# Designing a minibinder against UPF0335 protein F4X42_17980

The target is the bacterial UPF0335 protein F4X42_17980.

Target sequence: MNPADNAALNAGSSETAAPETPASAGRAGGIAGDILRAYVERIERLEEEKKALAADIREVYAEAKGNGYDPKIMRKLIALRRMDQADRREEEELLDVYRRAIGMI

Starting binder: SLEELKELHEEAKELAEKLKKGESKDKDEDEDELAEIIAEFADEKFEILETGEYKEAPDPIKAFAVIRSQLKEVKEILKWLISQ

In silico complex, binder last:
Amino acid sequence: MNPADNAALNAGSSETAAPETPASAGRAGGIAGDILRAYVERIERLEEEKKALAADIREVYAEAKGNGYDPKIMRKLIALRRMDQADRREEEELLDVYRRAIGMI
Amino acid sequence: SLEELKELHEEAKELAEKLKKGESKDKDEDEDELAEIIAEFADEKFEILETGEYKEAPDPIKAFAVIRSQLKEVKEILKWLISQ
Repeated sequence: MNPADNAALNAGSSETAAPETPASAGRAGGIAGDILRAYVERIERLEEEKKALAADIREVYAEAKGNGYDPKIMRKLIALRRMDQADRREEEELLDVYRRAIGMI
Repeated sequence: SLEELKELHEEAKELAEKLKKGESKDKDEDEDELAEIIAEFADEKFEILETGEYKEAPDPIKAFAVIRSQLKEVKEILKWLISQ
């Protein structure tokens, strides 16, 4: 079958034991393969960092729970505080929009 | 980004509708997820307003009005969530 249908995503293109790809075919895909590998490795690293951050957050919730604070209530409280901050910022920006509209700035 | 804000707004609406209809298979888990989405929406809106990203839109007044409308809707969802 056509090896081209597999050029972009073949992470499992494991070492073939066979005579393998002709050197030129392998090399033409080799540079593209190196670029793809670089993207995959970069994505995997970014996901590992996100996973580590998520673990830290989960640890903080667990510590709070151990001190008698309900994580579900805390999530609602955090959402409430974040919304209040955004609401106040919106009011400030609305005043700026009005001031520009009437030429006070 | 403005696109991220729109996505979070839609996610909050969809999950809230699912909860209100009683179609949630794990209500506690979905309520926790909704609270997280609302917090993320609020953070994203705060940053857009802080950096002034909406001012770079083709129509900044209209872009601001859209952001304001989205906040109002998400605030209602949060009020509903808390009242449960």

All structures here, and the effects of every sequence change, come from computational prediction rather than measurement.

## The middle of the target helix

Problem: Step 1 makes Asp32Gln, Ala39Ile, Ala42Leu and Lys45Arg in helix 2 of the starting binder. What happens?

Solution: Predicted affinity is far lower, so the start remains the running best. The variant has no reliable placement, leaving only the old contacts to reason from. Binder Ala39 sits against target Ala79, and Ala42 against target Arg82 and Met83, where larger side chains may not fit. Gln32 also lacks the charge that paired Asp32 with target Arg75.

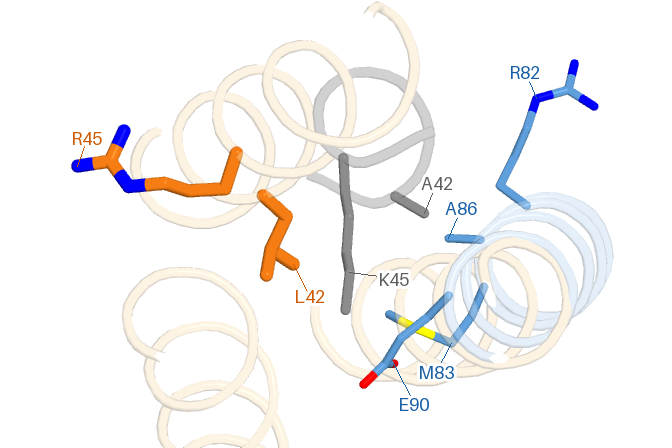
Lys45Arg and Ala42Leu laid onto the earlier pose, with old side chains gray, new ones orange, and target Arg82, Met83, Ala86 and Glu90 blue. Each close-up shows one of several predicted models, with close polar atoms joined by dashes; the text follows the consensus of the predictions, so the two can differ.

Problem: How does the binder fare in step 2, with Ala39Leu, Phe46Tyr and Tyr54Glu?

Solution: The calculation strongly disfavors it and finds no convincing complex. Leucine may crowd target Ala79. Binder Tyr54, in the loop, hydrogen-bonds to target Glu93, which a glutamate could repel. Phe46Tyr adds a hydroxyl near target Gln85 and Arg89, to unknown effect.

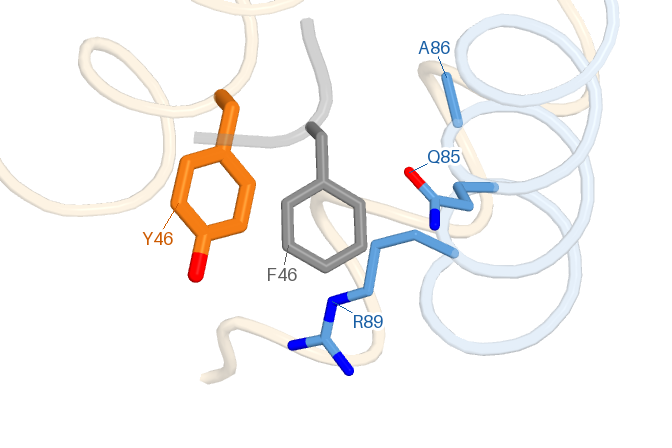
Phe46Tyr overlaid on the earlier pose, beside target Gln85, Ala86 and Arg89.

Problem: Step 3 combines Ala39Gln with Arg68Tyr and Lys75His in helix 3. What is the effect?

Solution: The predicted effect is strongly negative. Binder Arg68 and Lys75 form salt bridges with target Glu90 and Asp87, respectively, which their replacements are unlikely to keep. No new contacts can be trusted, but every step so far enlarges Ala39, suggesting that space there is tight.

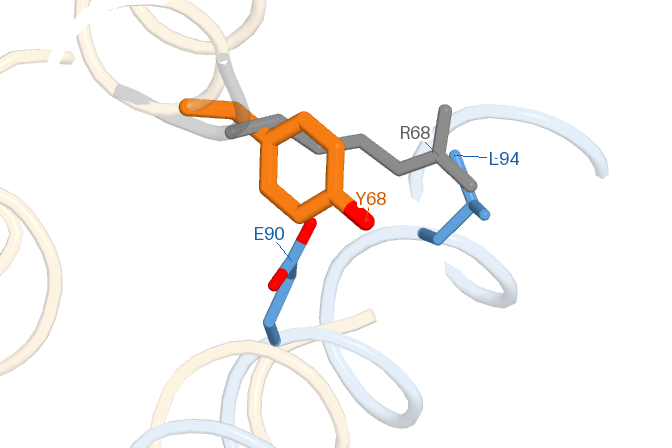
Arg68Tyr overlaid on the earlier pose, near target Glu90 and Leu94.

Problem: What follows from Leu49Ile, Leu71Lys and Lys75Asp in step 4?

Solution: These replacements are predicted to diminish binding greatly. Binder Leu71 lies against target Met83, Asp87 and Glu90. Lysine might suit the acids, but burying its charge beside methionine could be costly. With the variant's placement uncertain, this remains an inference.

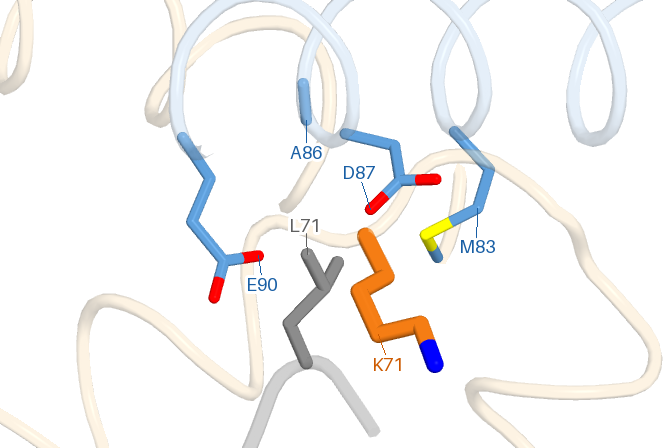
Leu71Lys overlaid on the earlier pose, facing target Met83, Ala86, Asp87 and Glu90.

Problem: Step 5 repeats Leu49Ile and Lys75Asp, now with Asp26Asn and Lys45Ile. How does it compare with the running best?

Solution: Predicted affinity is again far lower, with no dependable pose. Binder Asp26, in a loop, has no steady target contact. The replacements at 45 and 75 remove positive charges facing target Glu90 and Asp87. Their joint loss may matter here, though neither is tested alone.

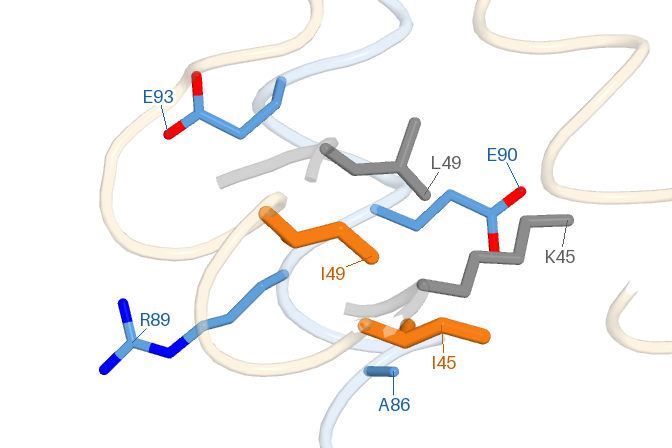
Leu49Ile and Lys45Ile with target Ala86, Arg89, Glu90 and Glu93.

## Target Arg75 and the length of binder helix 2

Problem: Step 6 introduces Ala35Asp, Ala42Gln and Ile82Val. Which way does the prediction move?

Solution: It moves sharply toward lower affinity, and the complex is poorly defined. Binder Ala35 touches target Arg75, so aspartate looks plausible there. However, glutamine at 42 may crowd target Arg82 and Met83, and shortening binder Ile82 could loosen its hydrophobic contact with target Leu80.

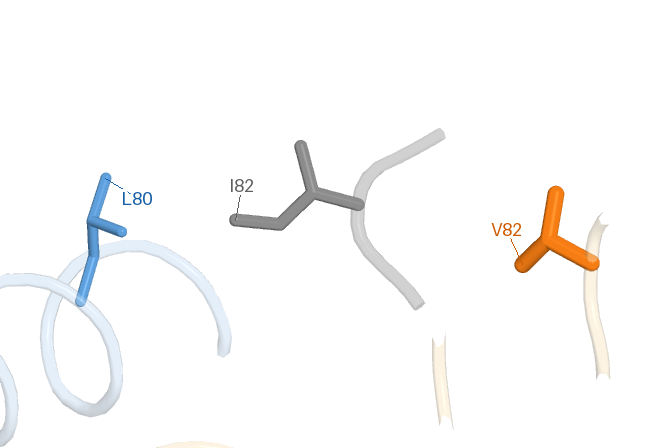
Ile82Val overlaid on the earlier pose, next to target Leu80.

Problem: What do Ala35Trp, Lys45Ala, Leu49Ile and Arg68Asn do in step 7?

Solution: Predicted affinity is about the same, and the replacements are not kept. Binder Trp35 reaches target Lys76, Ala79 and Leu80 in place of Arg75, while Asp28 and Asp32 lose their salt bridges to target Lys72 and Arg75. Ala45 gives up the bridge to target Glu90, Asn68 hydrogen-bonds to that acid, and Ile49 keeps leucine's partners. Binder Tyr54 and Lys55 gain contacts with target Glu93. Gains may offset losses, and in this setting the charges at 45 and 68 are dispensable.

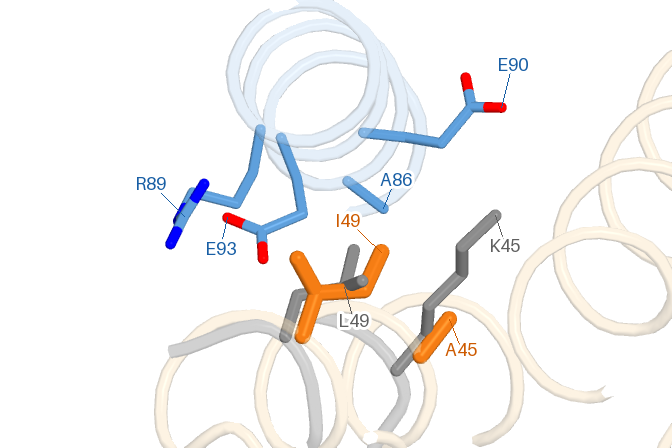
Leu49Ile and Lys45Ala with target Ala86, Arg89, Glu90 and Glu93.

Problem: Step 8 tries Glu36Gly, Lys45Gln and Tyr54Glu. What is the result?

Solution: The set is heavily disfavored by the calculation, which cannot place the binder reliably. Glycine removes the salt bridge from binder Glu36 to target Arg75 and may destabilize helix 2. As in step 2, Tyr54Glu would put an acid near target Glu93.

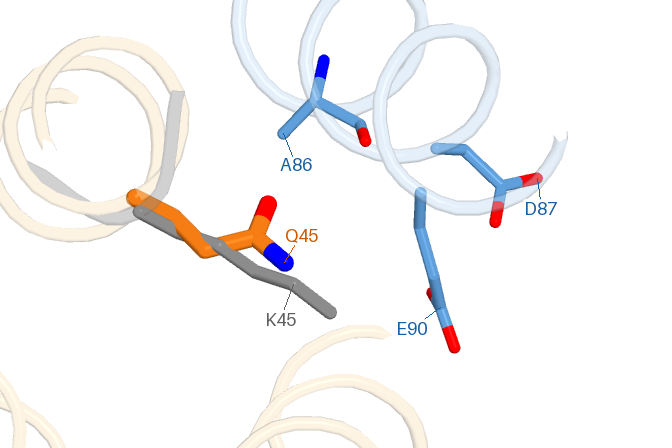
Lys45Gln overlaid on the earlier pose, near target Ala86, Asp87 and Glu90.

Problem: In step 9 the replacements are Asp32Glu, Ala35Gln, Lys45Tyr and Phe46Ser. How do they fare?

Solution: Their predicted effect is large and negative. Binder positions 32 and 35 both meet target Arg75, and longer polar side chains might disturb that fit. Serine may be too short to reach target Arg89 as Phe46 does. Without a credible pose, these explanations cannot be separated.

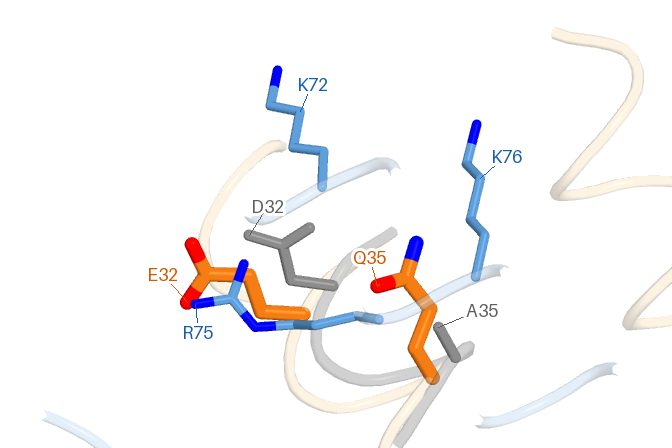
Ala35Gln and Asp32Glu with target Lys72, Arg75 and Lys76.

Problem: What does step 10, with Glu36Tyr, Lys45Arg and Lys75His, do to binding?

Solution: It is predicted to diminish binding severely, and leaves the new contacts uncertain. Arginine preserves the charge facing target Glu90, while histidine largely gives up the one facing Asp87. Like step 8, this step removes binder Glu36, hinting that its pairing with target Arg75 matters.

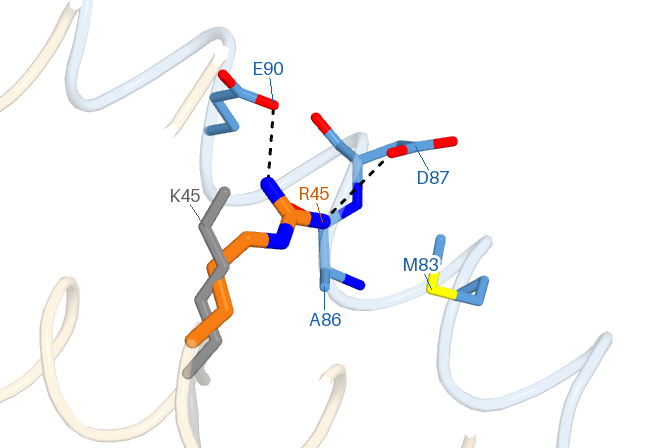
Lys45Arg with target Met83, Ala86, Asp87 and Glu90.

## Around target Arg89, Glu90 and Leu94

Problem: Step 11 brings Asp32Thr, Phe46Leu, Glu50Gln and Phe64Leu. What should we expect?

Solution: Predicted affinity is much lower, and no firm pose emerges. The binder loses acids that pair with target Arg75 and Arg89. In helix 3, the ring of Phe64 spans target Glu90, Glu93 and Leu94, a surface that leucine may cover less well.

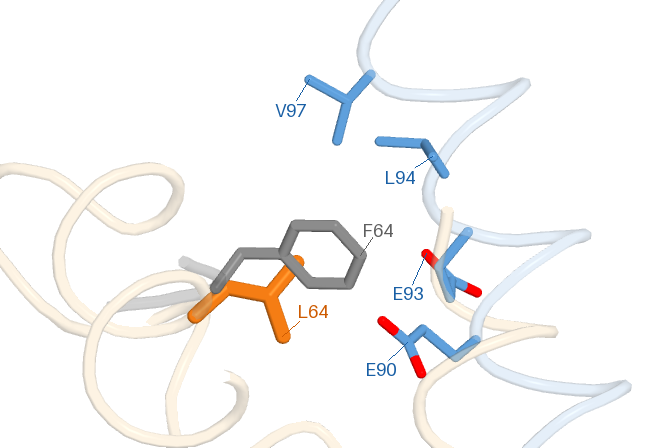
Phe64Leu overlaid on the earlier pose, against target Glu90, Glu93, Leu94 and Val97.

Problem: How does the calculation judge Phe46Asn, Leu49Ile, Glu50Leu and Arg68Gln in step 12?

Solution: It disfavors them by a wide margin. All the original residues meet target Arg89 or Glu90, with binder Glu50 and Arg68 supplying salt bridges. Changing them together may leave this patch undersupported, but the variant is too uncertainly placed to show a cause.

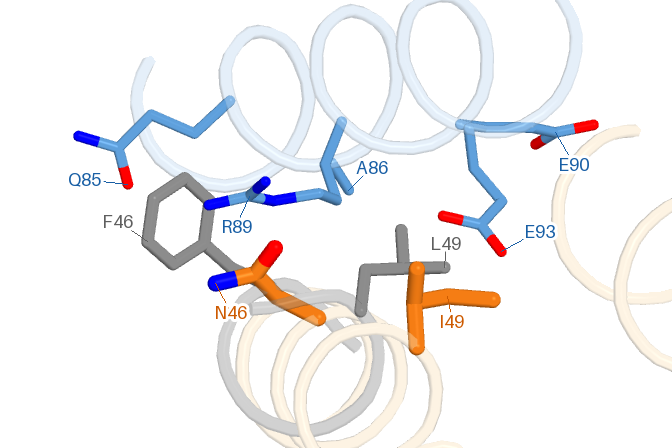
Leu49Ile and Phe46Asn with target Gln85, Ala86, Arg89, Glu90 and Glu93.

Problem: Step 13 makes Leu49Ile, Glu56Lys, Phe64Lys and Leu78Ile. What is the outcome?

Solution: The predicted effect is strongly negative, with no trustworthy complex. Lysine at 64 could pair with nearby target acids but sacrifices the ring against target Leu94. Binder Leu78 nestles among target Ala79, Leu80 and Met83, where isoleucine, branched closer to the backbone, may fit poorly. Binder Glu56 has no regular target partner.

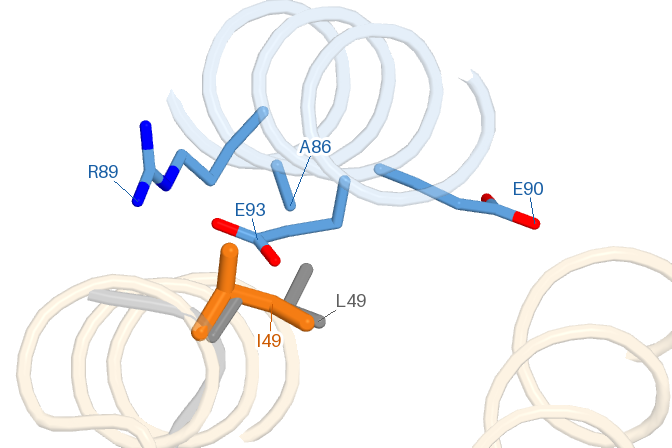
Leu49Ile overlaid on the earlier pose, beside target Ala86, Arg89, Glu90 and Glu93.

Problem: Step 14 combines Lys45Tyr, Phe46Asn, Glu50Ala and Leu71Phe. What happens?

Solution: Predicted affinity is higher, and this variant becomes the running best. Binder Tyr45 hydrogen-bonds to target Glu90 in place of lysine's salt bridge. Asn46 lies against target Ala86 and hydrogen-bonds to Arg89, perhaps compensating for the bridge lost at 50, where alanine only grazes that arginine. Phe71 keeps leucine's contacts with target Met83, Asp87 and Glu90 and adds Ala86. In the binder's loop, Tyr54 settles against target Glu93 and Lys55 forms a salt bridge to it.

Lys45Tyr and Phe46Asn appear in disfavored steps 9 and 12, so their company matters. The broader nonpolar face of Phe71 may help, but no variant isolates it.

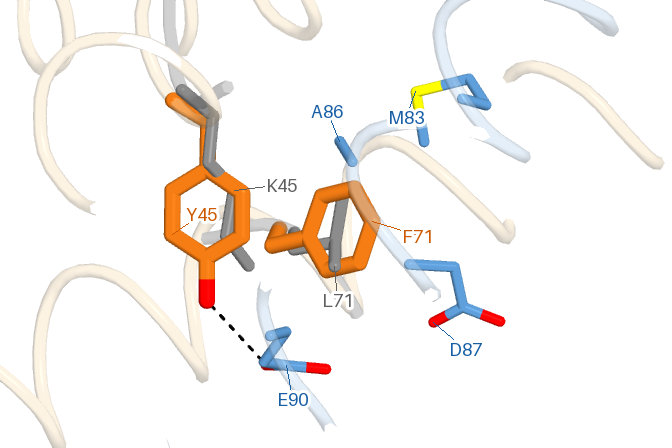
Leu71Phe and Lys45Tyr with target Met83, Ala86, Asp87 and Glu90.

Problem: Starting from this running best, step 15 adds Ala35Ile, Ile38Asn, Leu49Ile and Arg68Met. How does it compare?

Solution: The additions are predicted to diminish binding greatly and are dropped. In the running best, Ile38 rests on target Ala79 and Met83, a nonpolar patch that probably suits asparagine poorly. Methionine at 68 could still touch target Leu94 but cannot form a salt bridge with Glu90. The variant's own contacts are unresolved.

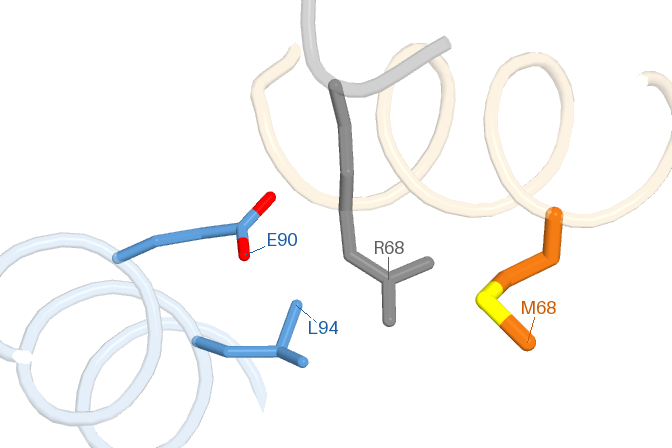
Arg68Met overlaid on the earlier pose, near target Glu90 and Leu94.

## Around target Ala79 and Met83

Problem: What comes of Ile61Glu, Val74Ile and Lys75Asp, all in helix 3, in step 16?

Solution: They are predicted to boost binding, and all join the running best. Binder Ile74 touches target Met83 as valine did, and its extra carbon may fill the space better. Asp75 stays against target Met83 but loses the salt bridge to Asp87, so that bridge is not essential here. Position 61 has no steady target contact before or after. The contacts do not clearly explain the gain, though they show that Lys75Asp, part of disfavored steps 4 and 5, can be accommodated.

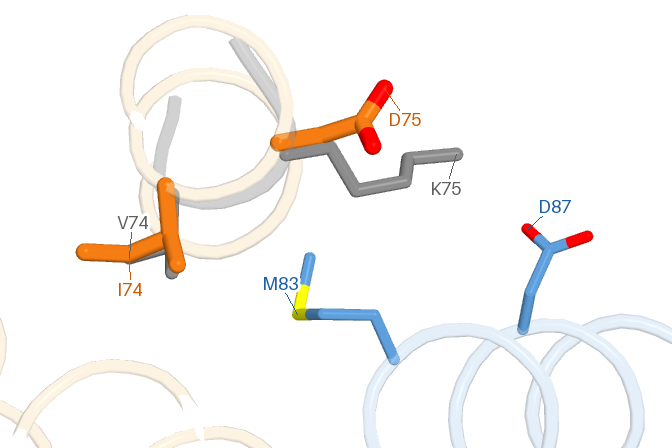
Lys75Asp and Val74Ile with target Met83 and Asp87.

Problem: Step 17 applies Asn46Met, Leu78Ile and Leu81Val to the updated running best. What is the effect?

Solution: Predicted affinity is far lower, the pose is unreliable, and nothing is kept. Methionine cannot reproduce the hydrogen bond from binder Asn46 to target Arg89. Valine at 81 may fall short of target Lys76, and Leu78Ile, as in step 13, may upset packing around target Leu80 and Met83.

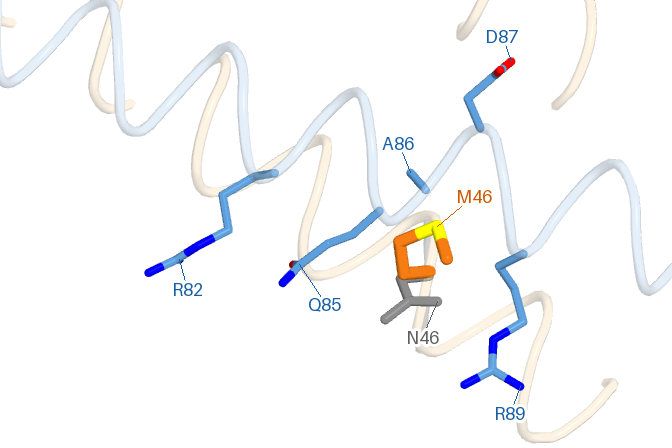
Asn46Met overlaid on the earlier pose, near target Gln85, Ala86 and Arg89.

Problem: How do Asp28Asn, Ala39Lys and Asp75Phe fare in step 18?

Solution: The calculation strongly disfavors them, and the running best stands. Asparagine removes the charge that pairs binder Asp28 with target Lys72, and phenylalanine adds bulk beside target Met83. Although no firm pose confirms it, lysine at 39 probably crowds target Ala79 while bringing positive charge to an already basic stretch.

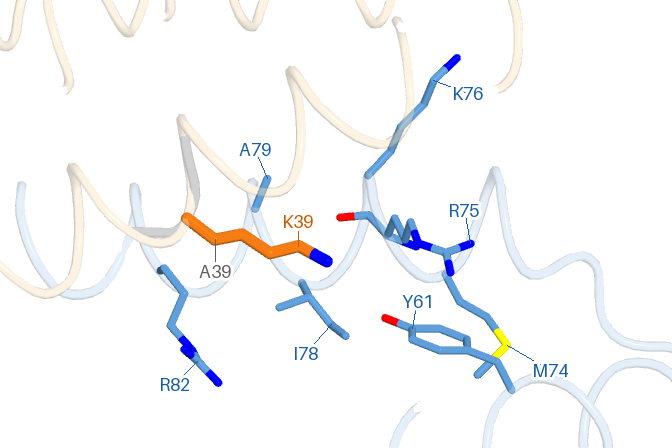
Ala39Lys overlaid on the earlier pose, among target Arg75, Lys76, Ile78, Ala79 and Arg82.

## The whole interface

The best design overall comes from step 16 and carries Lys45Tyr, Phe46Asn, Glu50Ala, Ile61Glu, Leu71Phe, Val74Ile and Lys75Asp. Its predicted affinity is far higher than the start's, and its interface is modelled with confidence.

Final binder: SLEELKELHEEAKELAEKLKKGESKDKDEDEDELAEIIAEFADEYNEILATGEYKEAPDPEKAFAVIRSQFKEIDEILKWLISQ

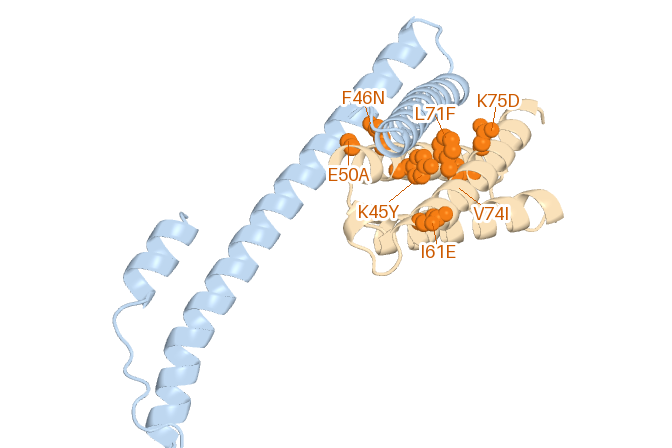
The final complex, with the target pale blue, the binder pale orange, and side chains that differ from the start as orange spheres.

Because replacements always come in groups, the preference at any single position is an inference. The predictions favor a hydrophobic center, with binder Ile38, Phe71, Ile74, Leu78 and Ile82 covering target Ala79, Leu80 and Met83, and small alanines at 39 and 42 letting the helices approach closely.

Along the target's basic stretch, they favor acids: binder Asp28 and Glu31 for target Lys72, Asp32 and Glu36 for target Arg75, and Asp43 for target Arg82. Farther along, they favor hydrogen bonds from binder Asn46, Tyr45 and Tyr54 to target Arg89, Glu90 and Glu93, respectively. Binder Arg68 and Lys55 supply positive charge to those acids, while Leu49 and Phe64 provide nonpolar packing. The starting salt bridges from binder positions 45, 50 and 75 can be given up.

The predictions argue against enlarging binder Ala39 or Ala42, putting polar or charged side chains at 38, 64 or 71, removing the acid at 36, placing an acid at 54, or exchanging Leu78 for isoleucine.